Shaping a nanobody against secondary thiamine-phosphate synthase

A tryptophan in a surface loop is the most distinctive residue of this site on secondary thiamine-phosphate synthase. Around it lie polar loop residues and helices bearing a phenylalanine, leucines and an arginine. The binder is a nanobody, numbered sequentially along its chain rather than by an antibody scheme. All structures, and all gains, losses and ties described here, are computed estimates rather than measurements.

Target sequence: MPQRTITIATRGQGLYEFTSEAEAMVRQAGLEEGLLTIFVRHTSCSLLIQENADPDVKHDLLTFFSRLVPPSSDPSMRWIVHTLEGPDDMPAHIKSALTAVSIGVPIGEGRLVLGTWQGLYLFEHRDQPHRREIVLHISP

Starting nanobody: QVQLQESGGGLVQPGGSLRLSCAASGTIFGLLAMGWYRQAPGKERELVASIILGIFIAYAESVEGRFTISRDNVKNTLYLQMNSLKPEDTAMYYCRDKISDSWGQGTQVTVSS

Modelled complex:
């Protein structure tokens, strides 16, 4: 199976780890060396590879991005013209543009070449729950 | 620890100009998301101008066309050029680092004939 779509049910802004799903796919592929390509099929969420050991890292990342890109109702955001889809919509697009919608992870010795503390995350930027599709693709 | 120090306030006649400076230290990414705010006696603090990522600039309607926000990342200094000053611009002006949510001590601007 060289390609698979997974769905993550999000509960609002946050980081949602899917490392184990990606690792399982790579193990099932049986490929000693290669590349896993990860692609988000959305414009208001994104991808991060980030520390998965200390929840404070996730908290601080969320705080940073919310302070950098506040809701469109904030006075510092009045340059935004796209406002009719709620105060978190255009900020989510901006956060997605500042982060990754596609990432690649090398495969070696039949597994993802991730460091001890590296996790794969969907970064949800909207406040309401969403179902988010992530495409995983393995190439030799 | 982020520290912000404003300067450049003072007394000026209507129609005059002032340039405010905010010297910053301890910022993680320089002047990534900065703003100037003001508070007149008996009023709530309001945003005057903000600059995010060096390119996303917002102004209060009352100052647009008269005030200009800018930054110098080498000197780690935020500026507010204030032209065509009016008595309504009289206030304490504060520099803010939006990332750390830190504020300076403020500098007084008084516009009076």
């Amino acid at each position: 199976m060289p390609q698979r779509t997974i769905t993550i049910a999000t509960r609002g802004q946050g980081l949602y780890e899917f490392t184990s799903e990606a690792e399982a796919m790579v193990r099932q592929a049986g490929l000693e060396e290669g590349l896993l390509t990860i692609f988000v099929r959305h414009t208001s969420c994104s991808l991060l590879i980030q520390e998965n050991a200390d929840p404070d890292v996730k908290h601080d990342l969320l705080t940073f991005f919310s302070r950098l890109v506040p809701p469109s109702s904030d006075p510092s955001m009045r340059w935004i013209v796209h406002t009719l889809e709620g105060p978190d919509d255009m900020p989510a697009h901006i956060k997605s543009a500042l982060t990754a919608v596609s990432i690649g992870v090398p495969i070696g010795e039949g597994r993802l070449v991730l460091g001890t503390w590296q996790g794969l995350y969907l970064f949800e930027h909207r406040d309401q729950p969403h179902r988010r599709e992530i495409v995983l693709h393995i190439s030799p | 620890q982020v520290q912000l120090q404003e300067s450049g306030g003072g007394l000026v006649q209507p129609g005059g100009s002032l340039r405010l400076s905010c010297a910053a230290s301890g910022t993680i990414f320089g002047l990534l998301a900065m703003g100037w705010y003001r508070q007149a006696p008996g009023k709530e603090r309001e945003l005057v101008a903000s600059i995010i990522l060096g390119i996303f600039i917002a102004y209060a309607e009352s100052v647009e066309g008269r005030f200009t926000i800018s930054r110098d990342n080498v000197k780690n200094t935020l500026y507010l050029q204030m032209n065509s000053l009016k008595p309504e611009d009289t206030a304490m002006y504060y520099c803010r680092d939006k990332i750390s949510d830190s504020w300076g001590q403020g500098t007084q601007v008084t516009v009076s004939s």

Initially, the binder's Phe29 (CDR1) rests on target Phe64, while Leu32 (CDR1) and Ile99 (CDR3) cover both Phe64 and Leu68. The backbone of Ile99 also hydrogen-bonds to target Arg67. In CDR2, Leu53 meets target Leu98 and Phe56 meets target Trp79. Binder Leu47, Ser50, Ala58 and Lys98 gather around target Ser76. Each mutant is compared with the working design, the best so far, from which it is made.

The first mutant has valine in place of Ala33 and tyrosine in place of Phe56, and is a far poorer predicted binder. Ala33 only grazes target Leu68, whereas Phe56 lies against target Trp79. The mutant finds no reliable position on the target, so either the branched valine or the added hydroxyl could be responsible.

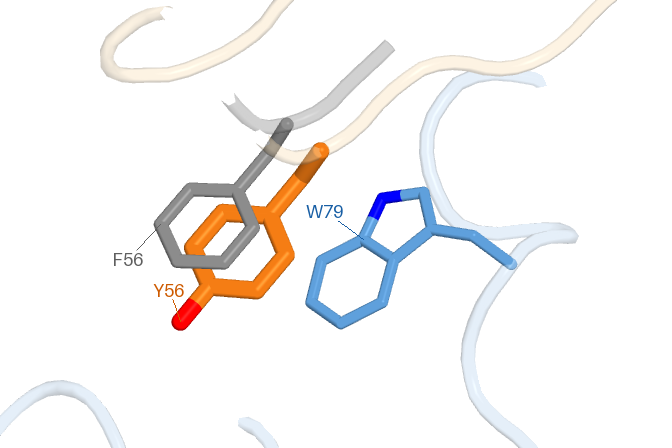
Tyrosine in place of Phe56 beside target Trp79, with the old side chain gray, the new one orange and target residues blue. Here and below, any dashes link polar atoms that lie close in one sampled model; the text counts only contacts that most of the models share.

Lysine in place of Ala33, leucine in place of Ile52 (CDR2) and serine in place of Lys98 are together predicted to boost binding. Lys33 lies along target Leu68 and hydrogen-bonds to its backbone and to Ser76. Ser98 gives up the old lysine's bond to Ser76, and Leu52 keeps only a light touch on Leu68. Lysine plausibly suits position 33 because its hydrocarbon stem can cover a leucine while its amine reaches oxygen atoms, although no substitution is isolated here. All three enter the working design.

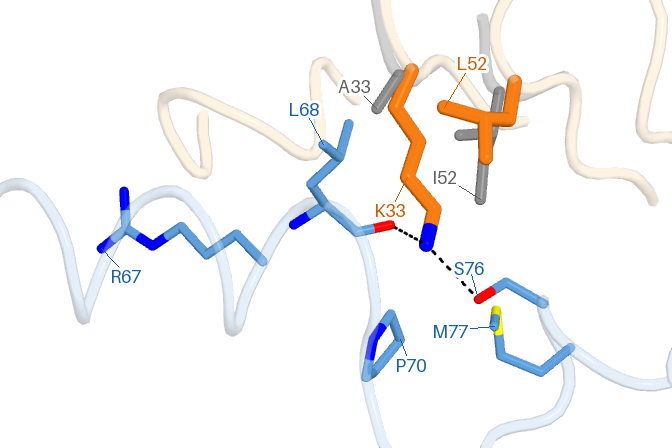
Lysine in place of Ala33 and leucine in place of Ile52, with target Arg67, Leu68, Pro70, Ser76 and Met77.

Leucine in place of Ile57, in CDR2, leaves predicted binding essentially unchanged. Both isomers merely brush target Trp79, so the position of the branch probably matters little. The working design keeps isoleucine.

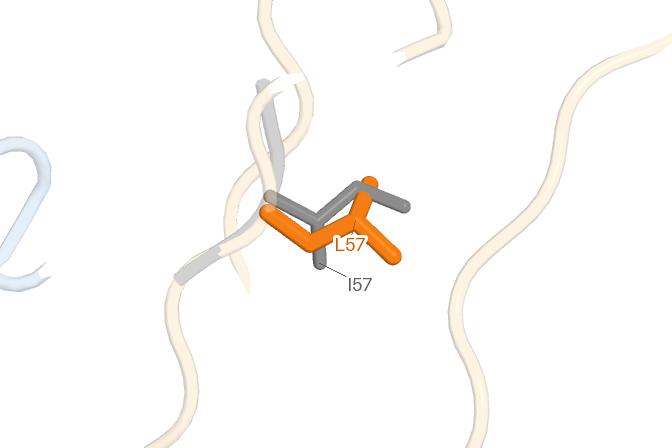
Leucine in place of Ile57, with no target residue near enough to draw.

Pairing leucine in place of Ile57 with leucine in place of Ser100 (CDR3) gives a comparable predicted binder. Position 57 remains at the fringe of target Trp79, and Leu100 makes as little contact with target Arg67 as serine does. Binder Lys33 gains a hydrogen bond to the Arg67 backbone, without evident net benefit. Neither substitution is kept.

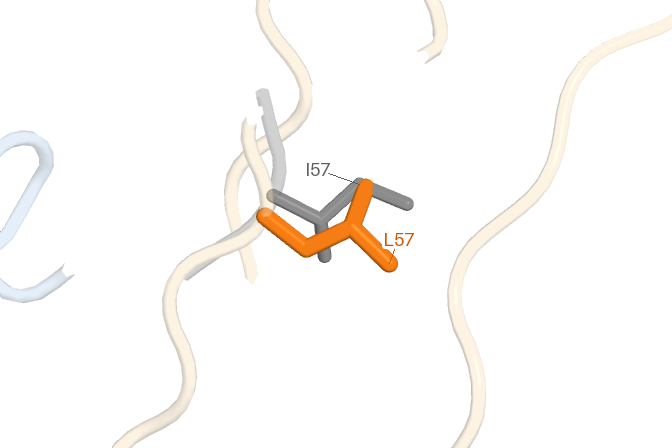
Leucine in place of Ile57 in the double mutant, with no target residue within drawing range.

Lysine in place of Phe29, glutamine in place of Ser50 and valine in place of Leu52 are predicted to diminish binding sharply. No dependable complex emerges. The mutant puts a charge where a ring covered target Phe64, lengthens the side chain against Ser76 and shortens the one near Leu68. Any of these could do the harm.

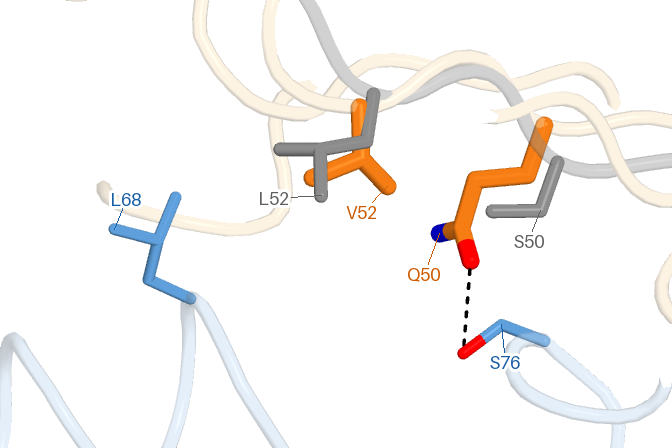
Glutamine in place of Ser50 and valine in place of Leu52, near target Leu68 and Ser76.

With leucine in place of Ser98 and glutamate in place of Asp101, both in CDR3, the nanobody is a better predicted binder. Aspartate scarcely reaches target Arg67, but glutamate, one methylene longer, lies against it and forms a salt bridge. Binder Leu98, like the serine before it, only skims Arg67. Lys33 again bonds to the Arg67 backbone, which brought no net gain earlier, so the salt bridge is the likelier explanation, though leucine may contribute. This mutant becomes the working design.

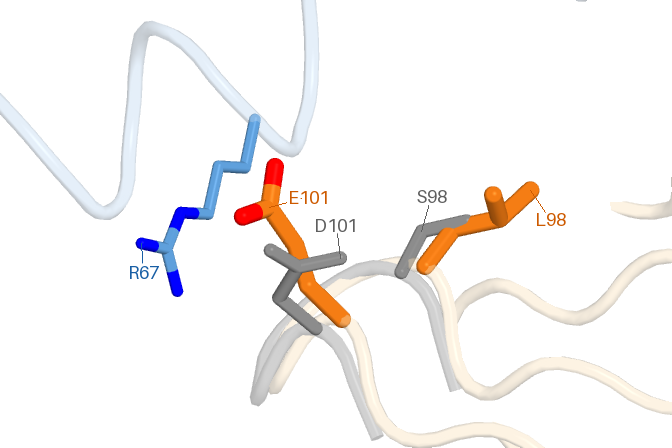
Glutamate in place of Asp101 and leucine in place of Ser98, beside target Arg67.

Asparagine in place of Ser50, in CDR2, is predicted to diminish binding. It preserves the contact with target Ser76 and even adds a hydrogen bond to that residue's backbone, but binder Ala58 loses its own contact with Ser76. The larger side chain may hold the loop away, costing more than the new bond returns. Serine stays.

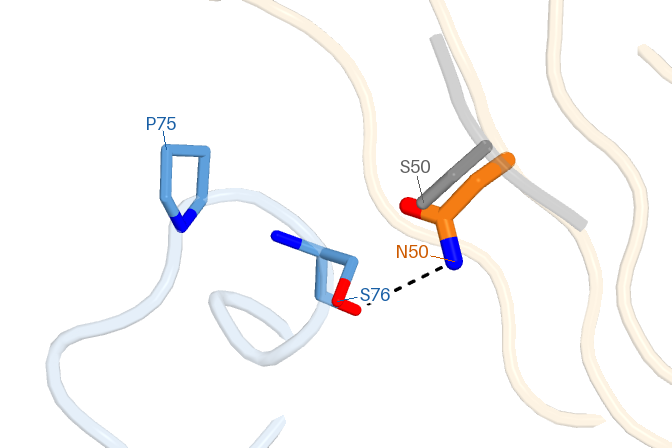
Asparagine in place of Ser50, next to target Pro75 and Ser76.

Phenylalanine in place of Leu53 makes a better predicted binder. By this stage Leu53 has no consistent contact with the target, whereas the phenyl ring settles against target Leu98. Its greater reach and broad nonpolar face probably bridge the gap to this helical leucine. The gain belongs to this substitution alone, and it joins the working design.

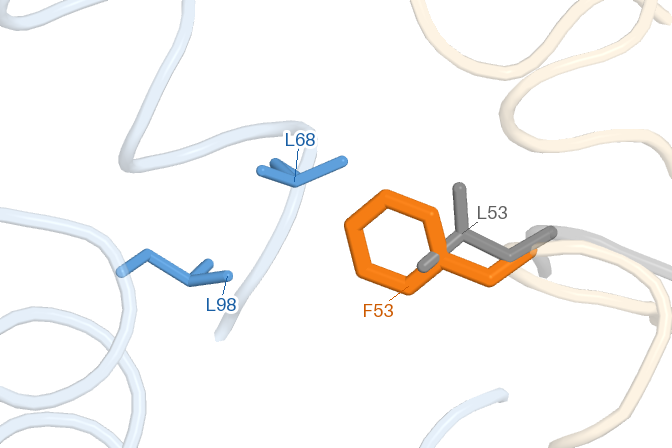
Phenylalanine in place of Leu53, with target Leu68 and Leu98.

On this new background, leucine in place of Ile57 has no clear effect on predicted binding. Contact with target Trp79 is marginal before and after. A salt bridge that the working design now makes between framework Glu61 and target Arg78 disappears, apparently at little cost. Ile57 is retained.

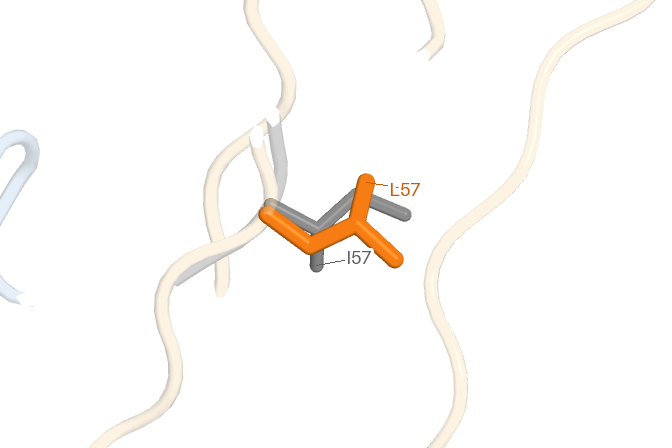
Leucine in place of Ile57, again with no target residue close enough to show.

The mutant with glutamine in place of the binder's Leu98 and aspartate in place of Glu101 is a poorer predicted binder. Gln98 only brushes target Arg67 and Ser76, while the shorter aspartate loses both the salt bridge and the close fit against Arg67. This supports the idea that the acid needs length as well as charge, although position 98 again changes alongside it.

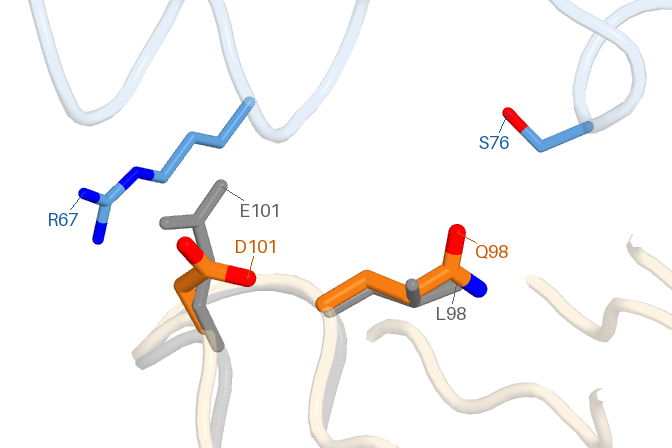
Aspartate in place of Glu101 and glutamine in place of binder Leu98, near target Arg67 and Ser76.

Isoleucine in place of Ser50, tyrosine in place of Phe53 and leucine in place of Phe56 yield a much poorer predicted binder. The original residues meet target Ser76, Leu98 and Trp79, respectively, and the mutant has no convincing placement. Crowding at Ser76, a hydroxyl near a nonpolar surface and the loss of an aromatic partner for Trp79 are all possible causes.

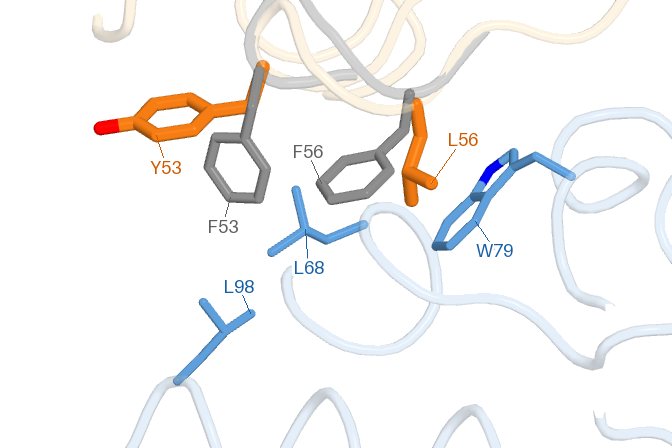
Tyrosine in place of Phe53 and leucine in place of Phe56, laid onto the earlier design's pose with target Leu68, Trp79 and Leu98.

Tryptophan in place of the binder's Leu98 is predicted to diminish binding greatly. Where leucine only skims target Arg67, the indole presses on Ser76. Meanwhile binder Lys33 loses its bond to the Arg67 backbone, and Glu61 its salt bridge to target Arg78. Earlier designs manage without these links, so their loss may be a symptom of a bulky ring displacing the nanobody.

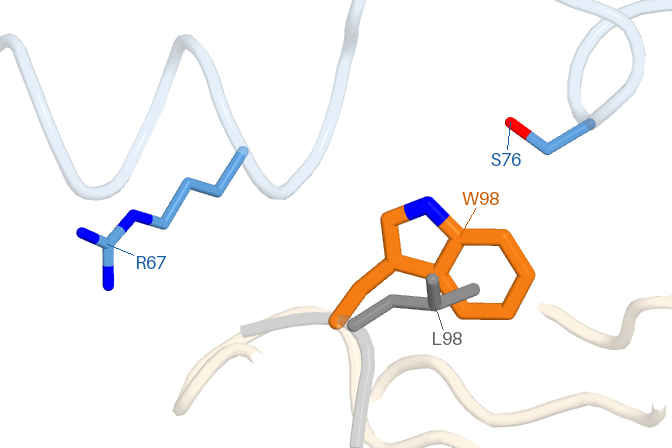
Tryptophan in place of binder Leu98, with target Arg67 and Ser76.

Isoleucine in place of Leu52 and valine in place of Ile99 also produce a far poorer predicted binder, for which no credible complex is found. In the working design Leu52 now sits against target Leu68, and Ile99 spans Phe64 and Leu68. Since the starting design docks with Ile52, suspicion falls on the shorter valine, but the two effects are not separated.

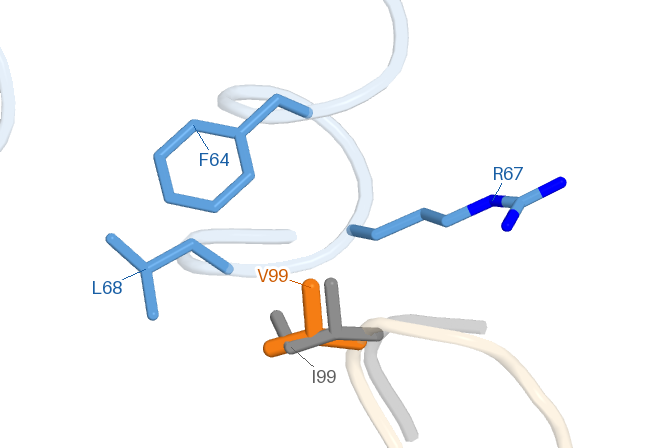
Valine in place of Ile99, facing target Phe64, Arg67 and Leu68.

Leucine in place of Phe29, isoleucine in place of Leu32 and aspartate in place of Glu101 are predicted to diminish binding. Leu29 no longer holds target Phe64, Ile32 loses Phe64 and only grazes Leu68, and Asp101 forfeits the salt bridge to Arg67. Each keeps its chemical class yet loses contact, which suggests that reach and shape matter, though their shares of the loss are unknown.

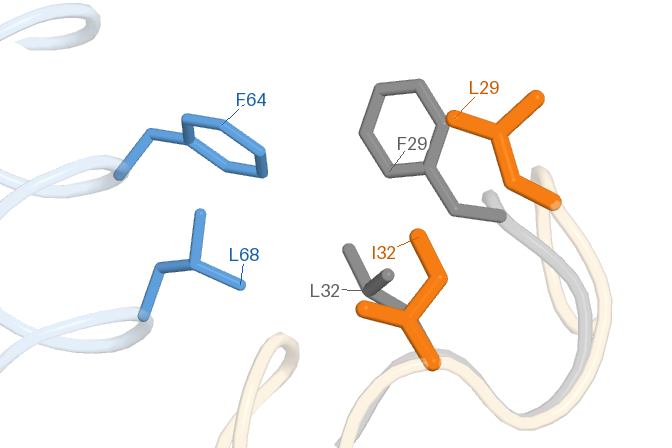
Isoleucine in place of Leu32 and leucine in place of Phe29, with target Phe64 and Leu68.

Tyrosine in place of Lys33 is by itself predicted to diminish binding severely. Lysine lies on target Leu68 and bonds to Ser76 and to the backbones of Arg67 and Leu68, whereas the tyrosine mutant has no trustworthy placement. A rigid, uncharged ring probably cannot fit the same space or serve the same partners.

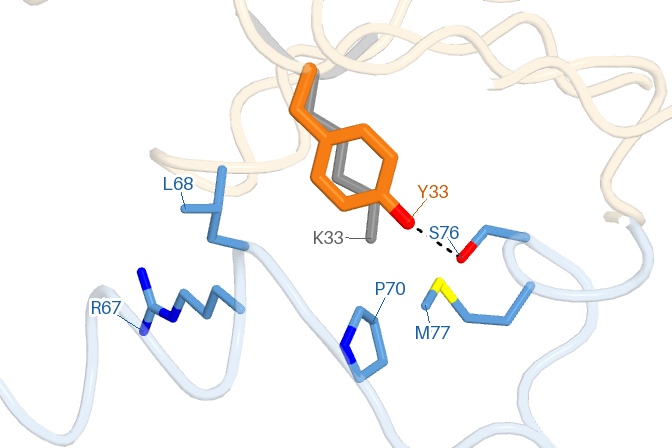
Tyrosine in place of Lys33, among target Arg67, Leu68, Pro70, Ser76 and Met77.

A mutant with leucine in place of Phe29, isoleucine in place of Leu32 and isoleucine in place of Lys33 is a much poorer predicted binder, with no well-defined complex. The first two substitutions previously reduced contact with target Phe64 and Leu68 but still allowed docking. Losing the lysine's hydrogen bonds as well plausibly tips the balance.

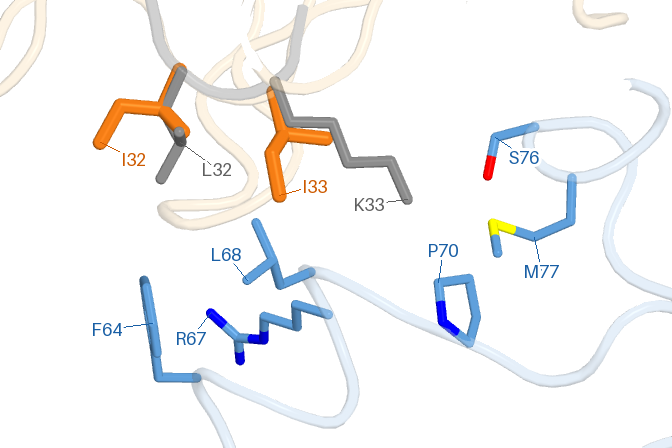
Isoleucine in place of both Lys33 and Leu32, laid onto the earlier design's pose with target Phe64, Arg67, Leu68, Pro70, Ser76 and Met77.

The best design overall carries Lys33, Leu52, Phe53, Leu98 and Glu101. It is a far better predicted binder than the starting nanobody, although its modelled interface is only moderately certain.

Its sequence is: QVQLQESGGGLVQPGGSLRLSCAASGTIFGLLKMGWYRQAPGKERELVASILFGIFIAYAESVEGRFTISRDNVKNTLYLQMNSLKPEDTAMYYCRDLISESWGQGTQVTVSS

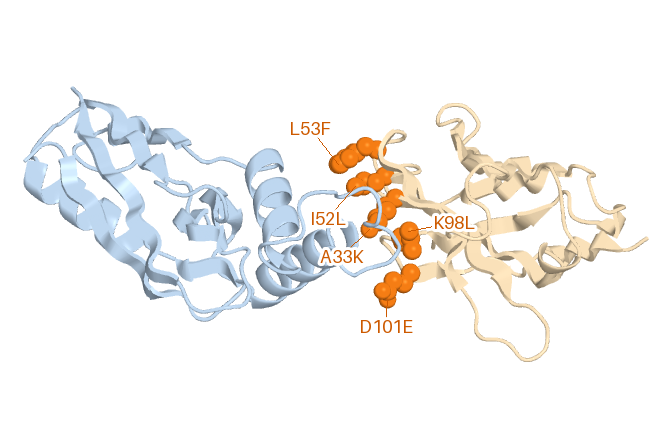
The whole complex, with the target pale blue, the binder pale orange and the side chains that differ from the start as orange spheres.

The predictions favor a binder that covers target Phe64 and Leu68 with well-fitted nonpolar side chains, here Phe29, Leu32, Leu52 and Ile99, and offers phenyl rings at 53 and 56 to target Leu98 and Trp79. They favor a flexible lysine at 33 to link the Arg67 and Leu68 backbones with Ser76, and an acid at 101 long enough to pair with Arg67. The evidence is most direct for Lys33 and Phe53, and for keeping a small serine at 50. Positions 57 and 100 appear indifferent to the leucines tried. The predictions argue against bulky rings at binder positions 33 and 98, against enlarging residue 50 and, less certainly, against trimming the side chains that cover Phe64 and Leu68.